Reshaping a nanobody for an HPt domain from Glaciimonas

The target, a histidine-containing phosphotransfer (HPt) domain protein: MNQANSYIYIDPLVLFNATGGDIESFRSLSHTFLEIAPPMFERLKTAILVGDAKLIGREIHSFRGTTALVGAIQLTSSLVELEQLVQDQGVSYLAQHIGKLWLLFCLVTQEVKDSIMYFQGDLG

The starting nanobody: EVQLVESGGGLVQAGGSLGLSCSASGLTLSSGINGWYRQAPGKQREFVARILNDGTTNYADTVKGRFTISRDNAKNTVYLQMNSLKPEDTAVYYCSSYTPSFKDYWGQGTLVTVSS

Computed backbone of the complex, before any changes:
């Protein structure tokens, strides 16, 4: 992927190839990601803060499926690790991970926005 | 309320250097992700550099080794030092702040022209 150097936190070719190289579908799904993913993060954050292990597991599972669609390997891996931590050690120390998770998610959303601009062509 | 104000743009010869700054009011830059984007005539706005709340920096490949982003938290200001400028660096440069609440703020832009 020759654009990898402008994208550190996503791989836009994952979604682009999944659409069969259809730019309109890529843009539409990227915009959908930007609409649905922030509420998913907020639900996960809330679940962590209230300490509900079953809700945390459900929200992680749902969220990491969404982050994988945009090729967000670092964020997806962090969510997998968080899921394992819940299973192994419970929910007591998860709140300290919210800041790092937020930073990764913000970088992912910023790069999805950047990728939409790149695949639009000239604005003229 | 929230304002980002760029300064430092101008005309410079190829191979020269130029420093941009972006002062913020109404928000604290260090709580979010701050960046520089640029838009050349007839082109789309593109990522140039960003600095994270922990101080980590990222650069577009086209500017690595030539541009340096930095932030002065006490002055609530982010900077872009541009060295070894090329004509293809000619663009309007915008600073940005991406906040913890997922909101983008943009400055008005400052024009950089690199003559050959």
């Amino acid at each position: 992927m020759n654009q990898a150097n402008s994208y550190i936190y996503i791989d836009p070719l994952v979604l682009f190839n999944a659409t069969g190289g259809d730019i309109e579908s890529f843009r539409s799904l990227s915009h959908t990601f930007l609409e649905i993913a922030p509420p998913m993060f907020e639900r996960l954050k809330t679940a962590i803060l209230v300490g509900d292990a079953k809700l945390i597991g459900r929200e992680i599972h749902s969220f990491r499926g969404t982050t994988a669609l945009v090729g967000a390997i670092q964020l997806t891996s962090s969510l997998v690790e968080l899921e394992q931590l819940v299973q192994d050690q419970g929910v007591s120390y998860l709140a300290q991970h919210i800041g790092k998770l937020w930073l990764l998610f913000c970088l992912v959303t910023q790069e999805v926005k950047d990728s939409i601009m790149y695949f639009q062509g000239d604005l003229g | 309320e929230v304002q980002l104000v760029e300064s430092g743009g101008g005309l410079v010869q190829a191979g020269g250097s130029l420093g941009l700054s972006c002062s913020a009011s109404g928000l604290t830059l260090s709580s979010g992700i701050n960046g520089w984007y640029r838009q050349a005539p007839g082109k789309q706005r593109e990522f140039v550099a960003r600095i994270l709340n922990d101080g980590t920096t990222n650069y577009a490949d086209t500017v690595k080794g030539r541009f340096t982003i930095s932030r002065d938290n006490a002055k609530n200001t982010v900077y872009l030092q541009m060295n070894s400028l090329k004509p293809e660096d000619t663009a309007v440069y915008y600073c940005s702040s991406y906040t913890p609440s997922f909101k983008d703020y943009w400055g008005q832009g400052t024009l950089v022209t690199v003559s050959s």

The site centres on a target helix that runs from hydrophobic Trp102, Leu103, Cys106 and Leu107 to polar Thr109, Gln110, Glu111, Lys113 and Asp114. Pro38 on another helix and the loop residues Ile8 and Tyr9 flank it. Numbering is sequential along each chain, with no antibody scheme applied.

All structures and binding outcomes here come from computational prediction, not laboratory measurement. Each variant is built on, and compared with, the best design so far, called the incumbent.

1. Problem: Is binding diminished in the variant Leu52→Tyr/Tyr98→Gln, which alters CDR2 and CDR3? Solution: Yes, predicted binding is greatly diminished, and the starting design stays. In that design, Leu52 rests on the target's Leu103 and Leu107, while Tyr98 lies against Cys106, Thr109 and Gln110 and hydrogen-bonds to Thr109. The variant has no reliable pose. One substitution adds bulk and the other removes a ring, but their effects cannot be separated here.

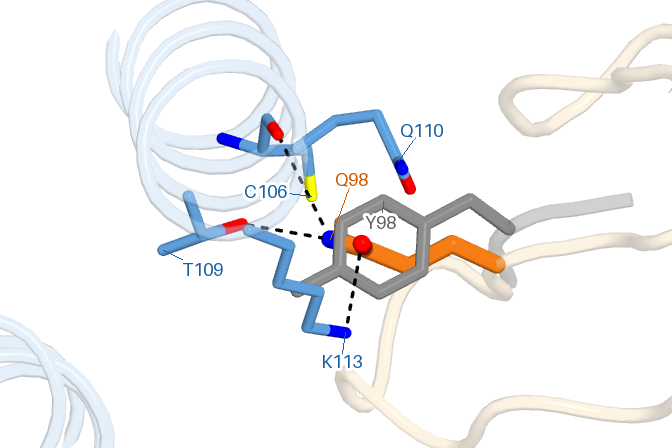
Tyr98→Gln beside the target's Cys106, Thr109, Gln110 and Lys113, with the old side chain gray, the new one orange and target residues blue. Only one of the repeated predictions is pictured each time, with dashes for its possible hydrogen bonds; only those that persist from model to model count as bonds in the text.

2. Problem: Would ordering Asp104→Ser, in CDR3, give me a better binder? Solution: Yes, a better one by prediction, and it becomes the incumbent. Aspartate forms a salt bridge with the target's Lys113, which serine only grazes. However, Lys113 now meets the binder's Tyr98 and makes a backbone hydrogen bond with Phe102, perhaps a better use of the lysine. Elsewhere, the binder's Gln44 moves from Gly121 to Tyr118, and Pro100 loses its backbone hydrogen bond to the target's Trp102.

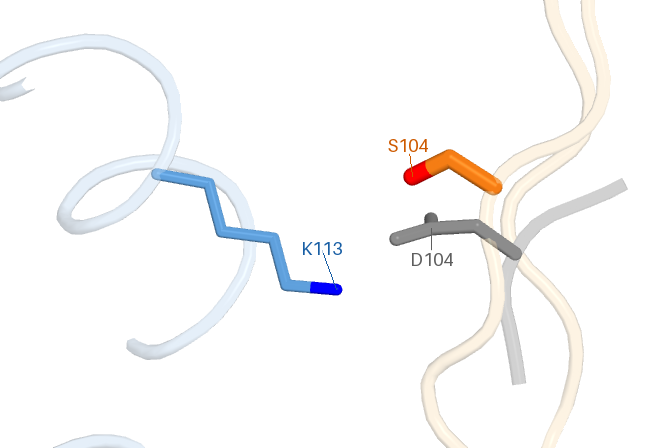
Asp104→Ser beside the target's Lys113.

3. Problem: Suppose Asn58→Ala were present in CDR2. Would the nanobody become a poorer binder? Solution: Yes, a much poorer one in the model, so the incumbent stays. Asn58 sits against the target's Ile8 and Tyr9 and hydrogen-bonds to Tyr9. With alanine, no convincing complex emerges. A methyl group probably has too little reach for this loop, and it cannot hydrogen-bond.

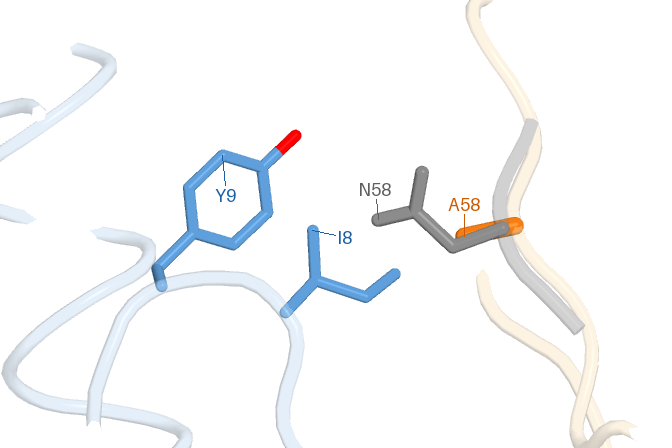
Asn58→Ala beside the target's Ile8 and Tyr9.

4. Problem: Which direction does affinity move with Thr28→Ile, in CDR1? Solution: Predicted affinity stays about level, and the substitution is not kept. Neither side chain makes lasting contact with the target, so the added hydrophobic surface apparently has nothing to bury itself against.

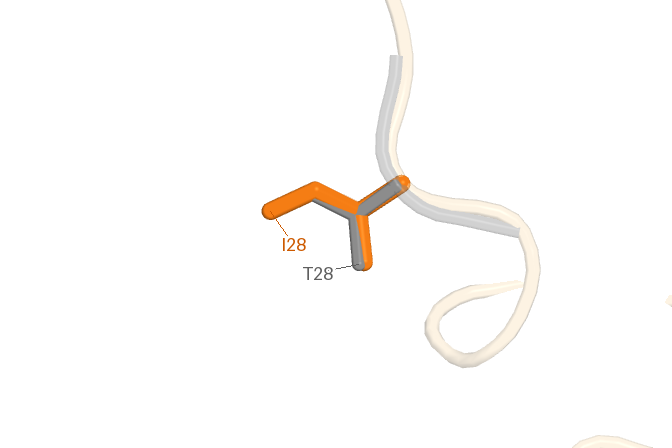
Thr28→Ile, with no target residue close enough to draw.

5. Problem: Could Asn58→Glu/Pro100→Leu, in CDR2 and CDR3, give the binder a tighter hold? Solution: Yes, the predicted hold is tighter, and both substitutions join the incumbent. Glu58 keeps asparagine's contacts with the target's Ile8 and Tyr9, including the hydrogen bond. Where proline leans on the target's Trp102, Leu100 makes a backbone hydrogen bond to it and packs against Cys106. The binder's Phe102 gains contact with Trp102 and Thr109, while Ile33 leaves Cys106. CDR3 may be better seated, but neither substitution can be credited alone.

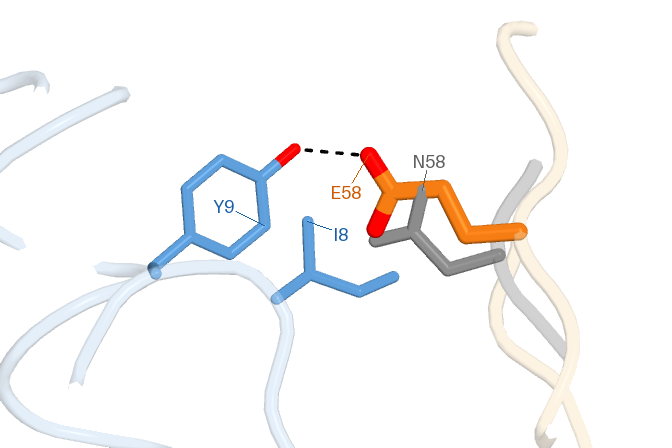
Asn58→Glu beside the target's Ile8 and Tyr9.

6. Problem: Determine whether binding rises after Ser31→Asn, in CDR1. Solution: No, computed binding stays roughly flat, and serine remains. Both residues are small and polar, and neither engages the target consistently, so there seems to be little to gain or lose.

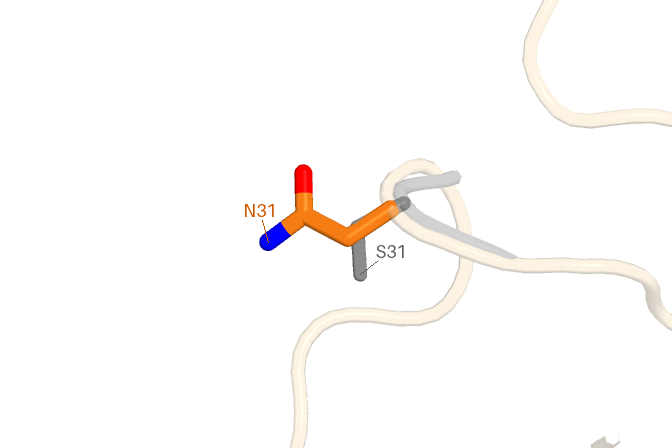
Ser31→Asn, with no target residue near enough to show.

7. Problem: Is binding diminished in the Tyr98→Ser variant, in CDR3? Solution: Yes, the model has it sharply diminished, and tyrosine stays. Tyr98 spans the target's Cys106, Thr109, Gln110 and Lys113 and hydrogen-bonds to Thr109. Serine offers only a hydrogen bond to Gln110, which also gains one from the binder's Ser104 and loses the one from Arg50. The binder's Leu100 shifts from Cys106 to Trp102, and Ile33 returns to Cys106. These adjustments apparently cannot replace a broad ring lying along the helix.

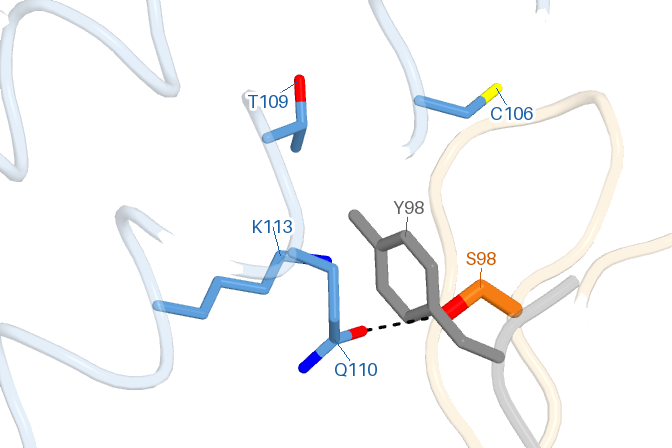
Tyr98→Ser beside the target's Cys106, Thr109, Gln110 and Lys113.

8. Problem: Would ordering Phe102→Ile, in CDR3, give me a better binder than I have now? Solution: No, a far worse one is expected, so the incumbent stands. The binder's Phe102 nestles among the target's Pro38, Trp102, Phe105, Cys106 and Thr109, with a backbone hydrogen bond to Lys113. The isoleucine variant finds no dependable pose. Isoleucine is hydrophobic too, which suggests that this pocket also needs the ring's size or flat shape.

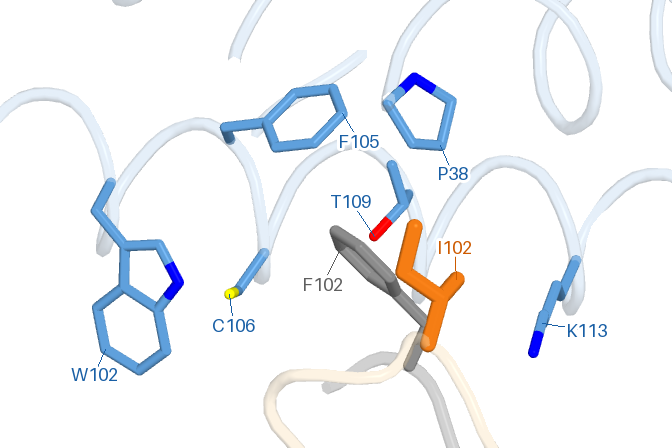
Phe102→Ile among the target's Pro38, Trp102, Phe105, Cys106, Thr109 and Lys113.

9. Problem: Suppose CDR3 carried Leu100→Ile. Would this be a poorer binder? Solution: Yes, it is predicted to be much poorer, and leucine is retained. Ile100 touches the target's Trp102 but loses leucine's backbone hydrogen bond to it and the packing on Cys106. The binder's Phe102 also lets go of Thr109. Isoleucine is the same size as leucine but branches next to the backbone, which may distort the loop.

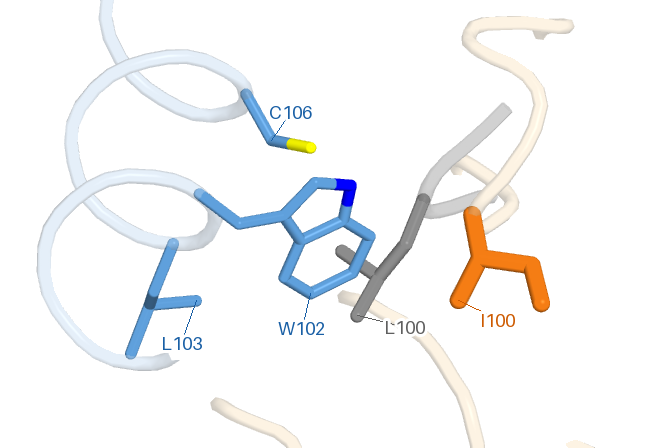
Leu100→Ile beside the target's Trp102, Leu103 and Cys106.

10. Problem: Which way does affinity move with Arg50→Thr, in CDR2? Solution: Steeply downward in the prediction, so arginine stays. Arg50 hydrogen-bonds to the target's Gln110 and lies against Glu111, forming a salt bridge with it. With threonine, the model cannot place the binder with confidence. A short, neutral side chain probably lacks both the reach and the charge for this acidic stretch.

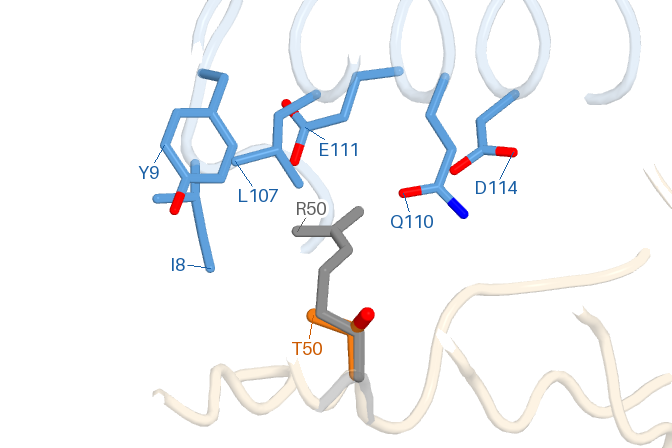
Arg50→Thr, with the variant laid onto the earlier design's pose, near the target's Ile8, Tyr9, Leu107, Gln110, Glu111 and Asp114.

11. Problem: Could Tyr98→Asp, in CDR3, tighten the hold on the target? Solution: No, the modelled hold is far looser, and the incumbent is unchanged. No trustworthy pose replaces tyrosine's fit from the target's Cys106 to Lys113. Aspartate could in principle pair with that lysine, but like serine it is short and polar, and the missing ring is the likely shared cause.

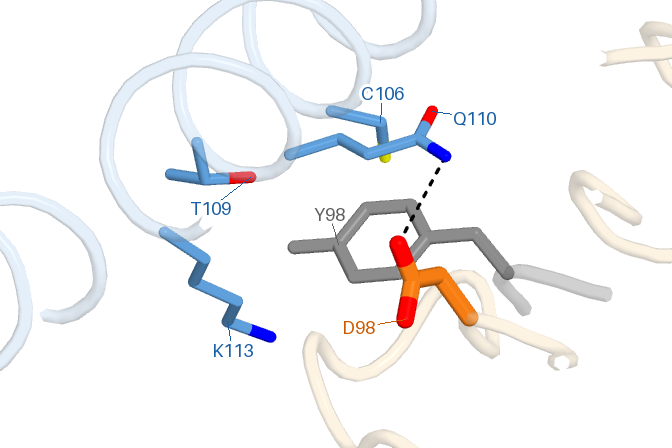
Tyr98→Asp beside the target's Cys106, Thr109, Gln110 and Lys113.

12. Problem: Determine whether binding rises after Tyr98→Ser/Phe102→Gln, both in CDR3. Solution: No, predicted binding falls heavily, and neither is kept. Ser98 again trades tyrosine's packing for a hydrogen bond to the target's Gln110, and the binder's Arg50 again loses its own. Gln102 touches the target's Trp102 and Thr109 and hydrogen-bonds to Thr109, but gives up Pro38, Phe105, Cys106 and Lys113. Ser98 already fares badly alone, so glutamine's share is unclear, though it provides no rescue.

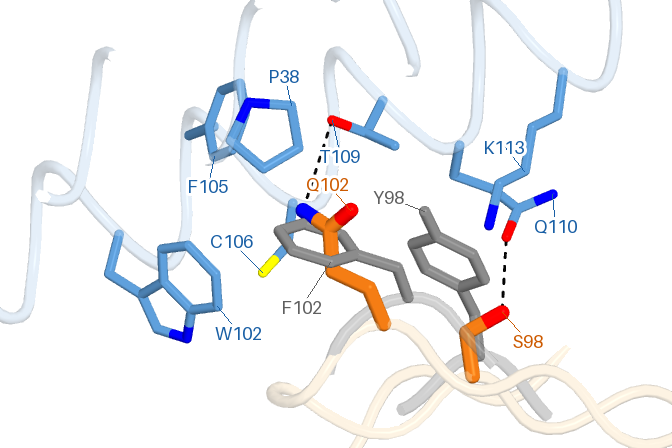
Tyr98→Ser/Phe102→Gln among the target's Pro38, Trp102, Phe105, Cys106, Thr109, Gln110 and Lys113.

13. Problem: Is binding diminished in the Leu52→Phe variant, in CDR2? Solution: Yes, computed binding is severely diminished, so leucine remains. Leu52 rests on the target's Leu107, whereas the phenylalanine variant yields no credible complex. A rigid ring may be too bulky here, which would also fit the earlier variant carrying Tyr52.

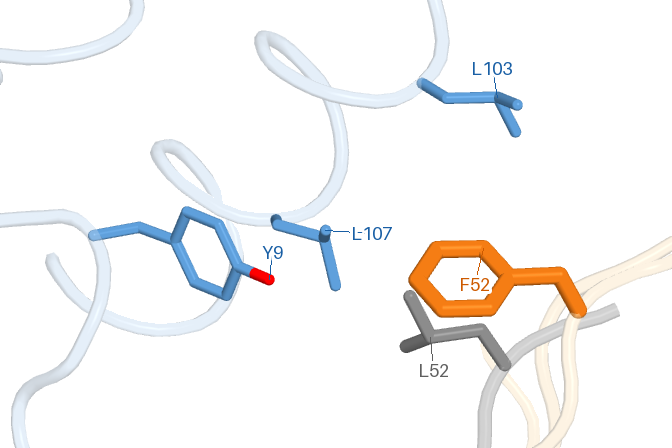
Leu52→Phe beside the target's Tyr9, Leu103 and Leu107.

14. Problem: Would ordering Ile33→Leu/Arg50→Gly, in CDR1 and CDR2, give me a better binder? Solution: No, the prediction is for a much worse one, and the incumbent holds. Position 33 keeps the target's Leu107 and swaps Leu103 for Cys106, while glycine loses arginine's links to Gln110 and Glu111. The pose shifts: the binder's Tyr37 leaves Asp114 and Leu52 leaves Leu107, as Gln44 hydrogen-bonds to Tyr7 and Phe47 settles on Tyr9 and Leu107. Given the Thr50 result, losing arginine is a plausible cause, but Leu33 is untested alone.

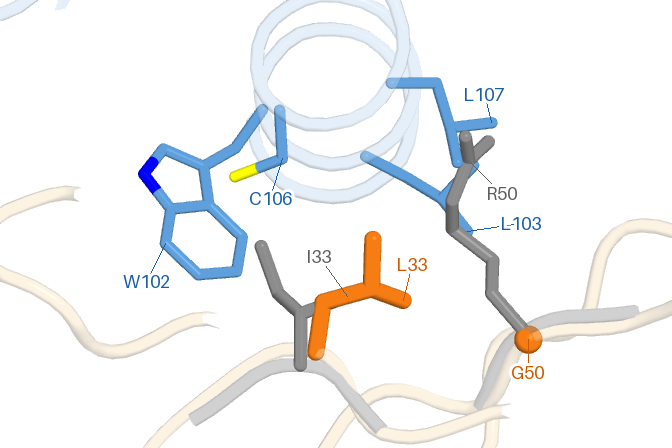
Ile33→Leu/Arg50→Gly, with the old binder laid onto the new pose, near the target's Trp102, Leu103, Cys106 and Leu107.

15. Problem: Suppose Phe102→Thr were present in CDR3. Would the binder be poorer? Solution: Yes, far poorer according to the model, and phenylalanine stays. Without the ring between the target's Pro38, Trp102 and Phe105, no well-defined pose appears. Threonine is smaller and more polar than isoleucine, and presumably also leaves this largely hydrophobic pocket underfilled.

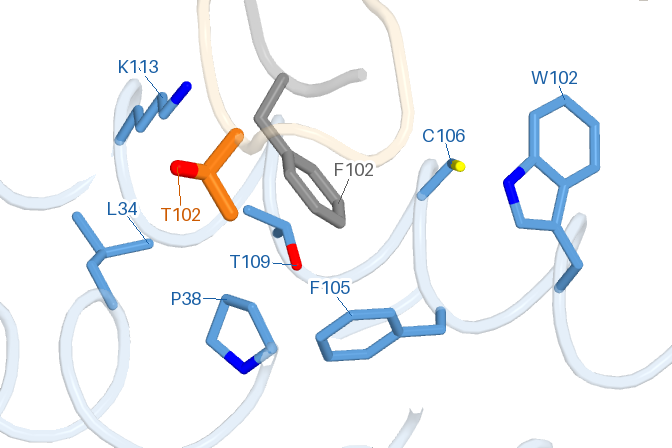
Phe102→Thr among the target's Leu34, Pro38, Trp102, Phe105, Cys106, Thr109 and Lys113.

16. Problem: Which direction does affinity move with Asn53→Pro, in CDR2? Solution: Predicted affinity moves upward, and this variant becomes the incumbent. Asparagine only brushes the target's Leu103, but proline packs against it, and the binder's Ile33 regains Cys106. A nonpolar ring likely suits a leucine neighbour better than an amide does, and proline may also steady the loop.

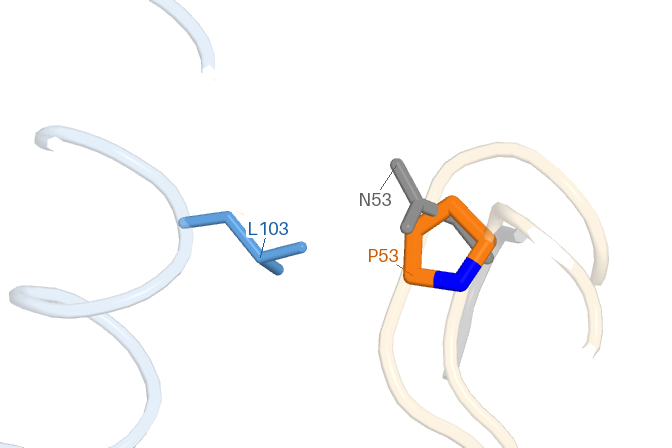
Asn53→Pro beside the target's Leu103.

The best design overall carries Asn53→Pro/Asn58→Glu/Pro100→Leu/Asp104→Ser. Its interface is modelled with confidence, and it is predicted to bind far better than the starting nanobody.

Its sequence: EVQLVESGGGLVQAGGSLGLSCSASGLTLSSGINGWYRQAPGKQREFVARILPDGTTEYADTVKGRFTISRDNAKNTVYLQMNSLKPEDTAVYYCSSYTLSFKSYWGQGTLVTVSS

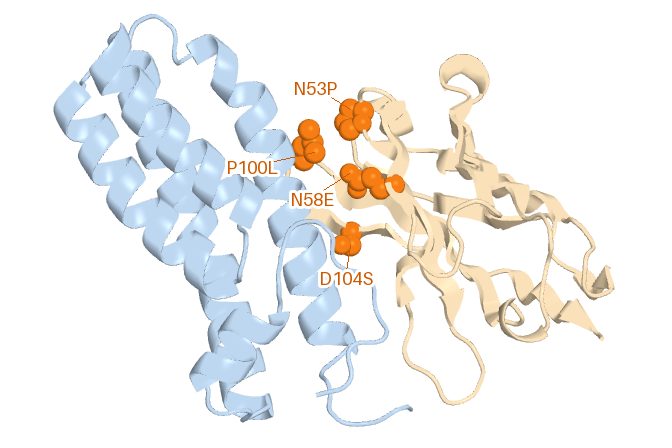
The final complex, with the target pale blue, the binder pale orange and the side chains that differ from the start as orange spheres.

What does this target want from a binder? In CDR3, the predictions favor aromatic rings: Phe102 in the pocket by the target's Pro38, Trp102 and Phe105, and Tyr98 along the helix from Cys106 to Lys113. They also favor the long, positive Arg50 facing the target's Gln110 and Glu111.

Around these anchors, the favored design covers the target's Leu103, Cys106 and Leu107 with nonaromatic hydrophobic residues: Ile33, Leu52, Pro53 and Leu100. Position 58 appears to need a polar side chain that can hydrogen-bond to the target's Tyr9, as asparagine and glutamate do. The framework's Tyr37 hydrogen-bonds to the target's Asp114, though it is never varied here.

The predictions argue against smaller side chains at binder positions 50, 58, 98 and 102, an aromatic ring at 52 and isoleucine at 100. They prefer serine to aspartate at 104, even at the cost of a salt bridge, and are indifferent to the substitutions tried at 28 and 31, away from the interface.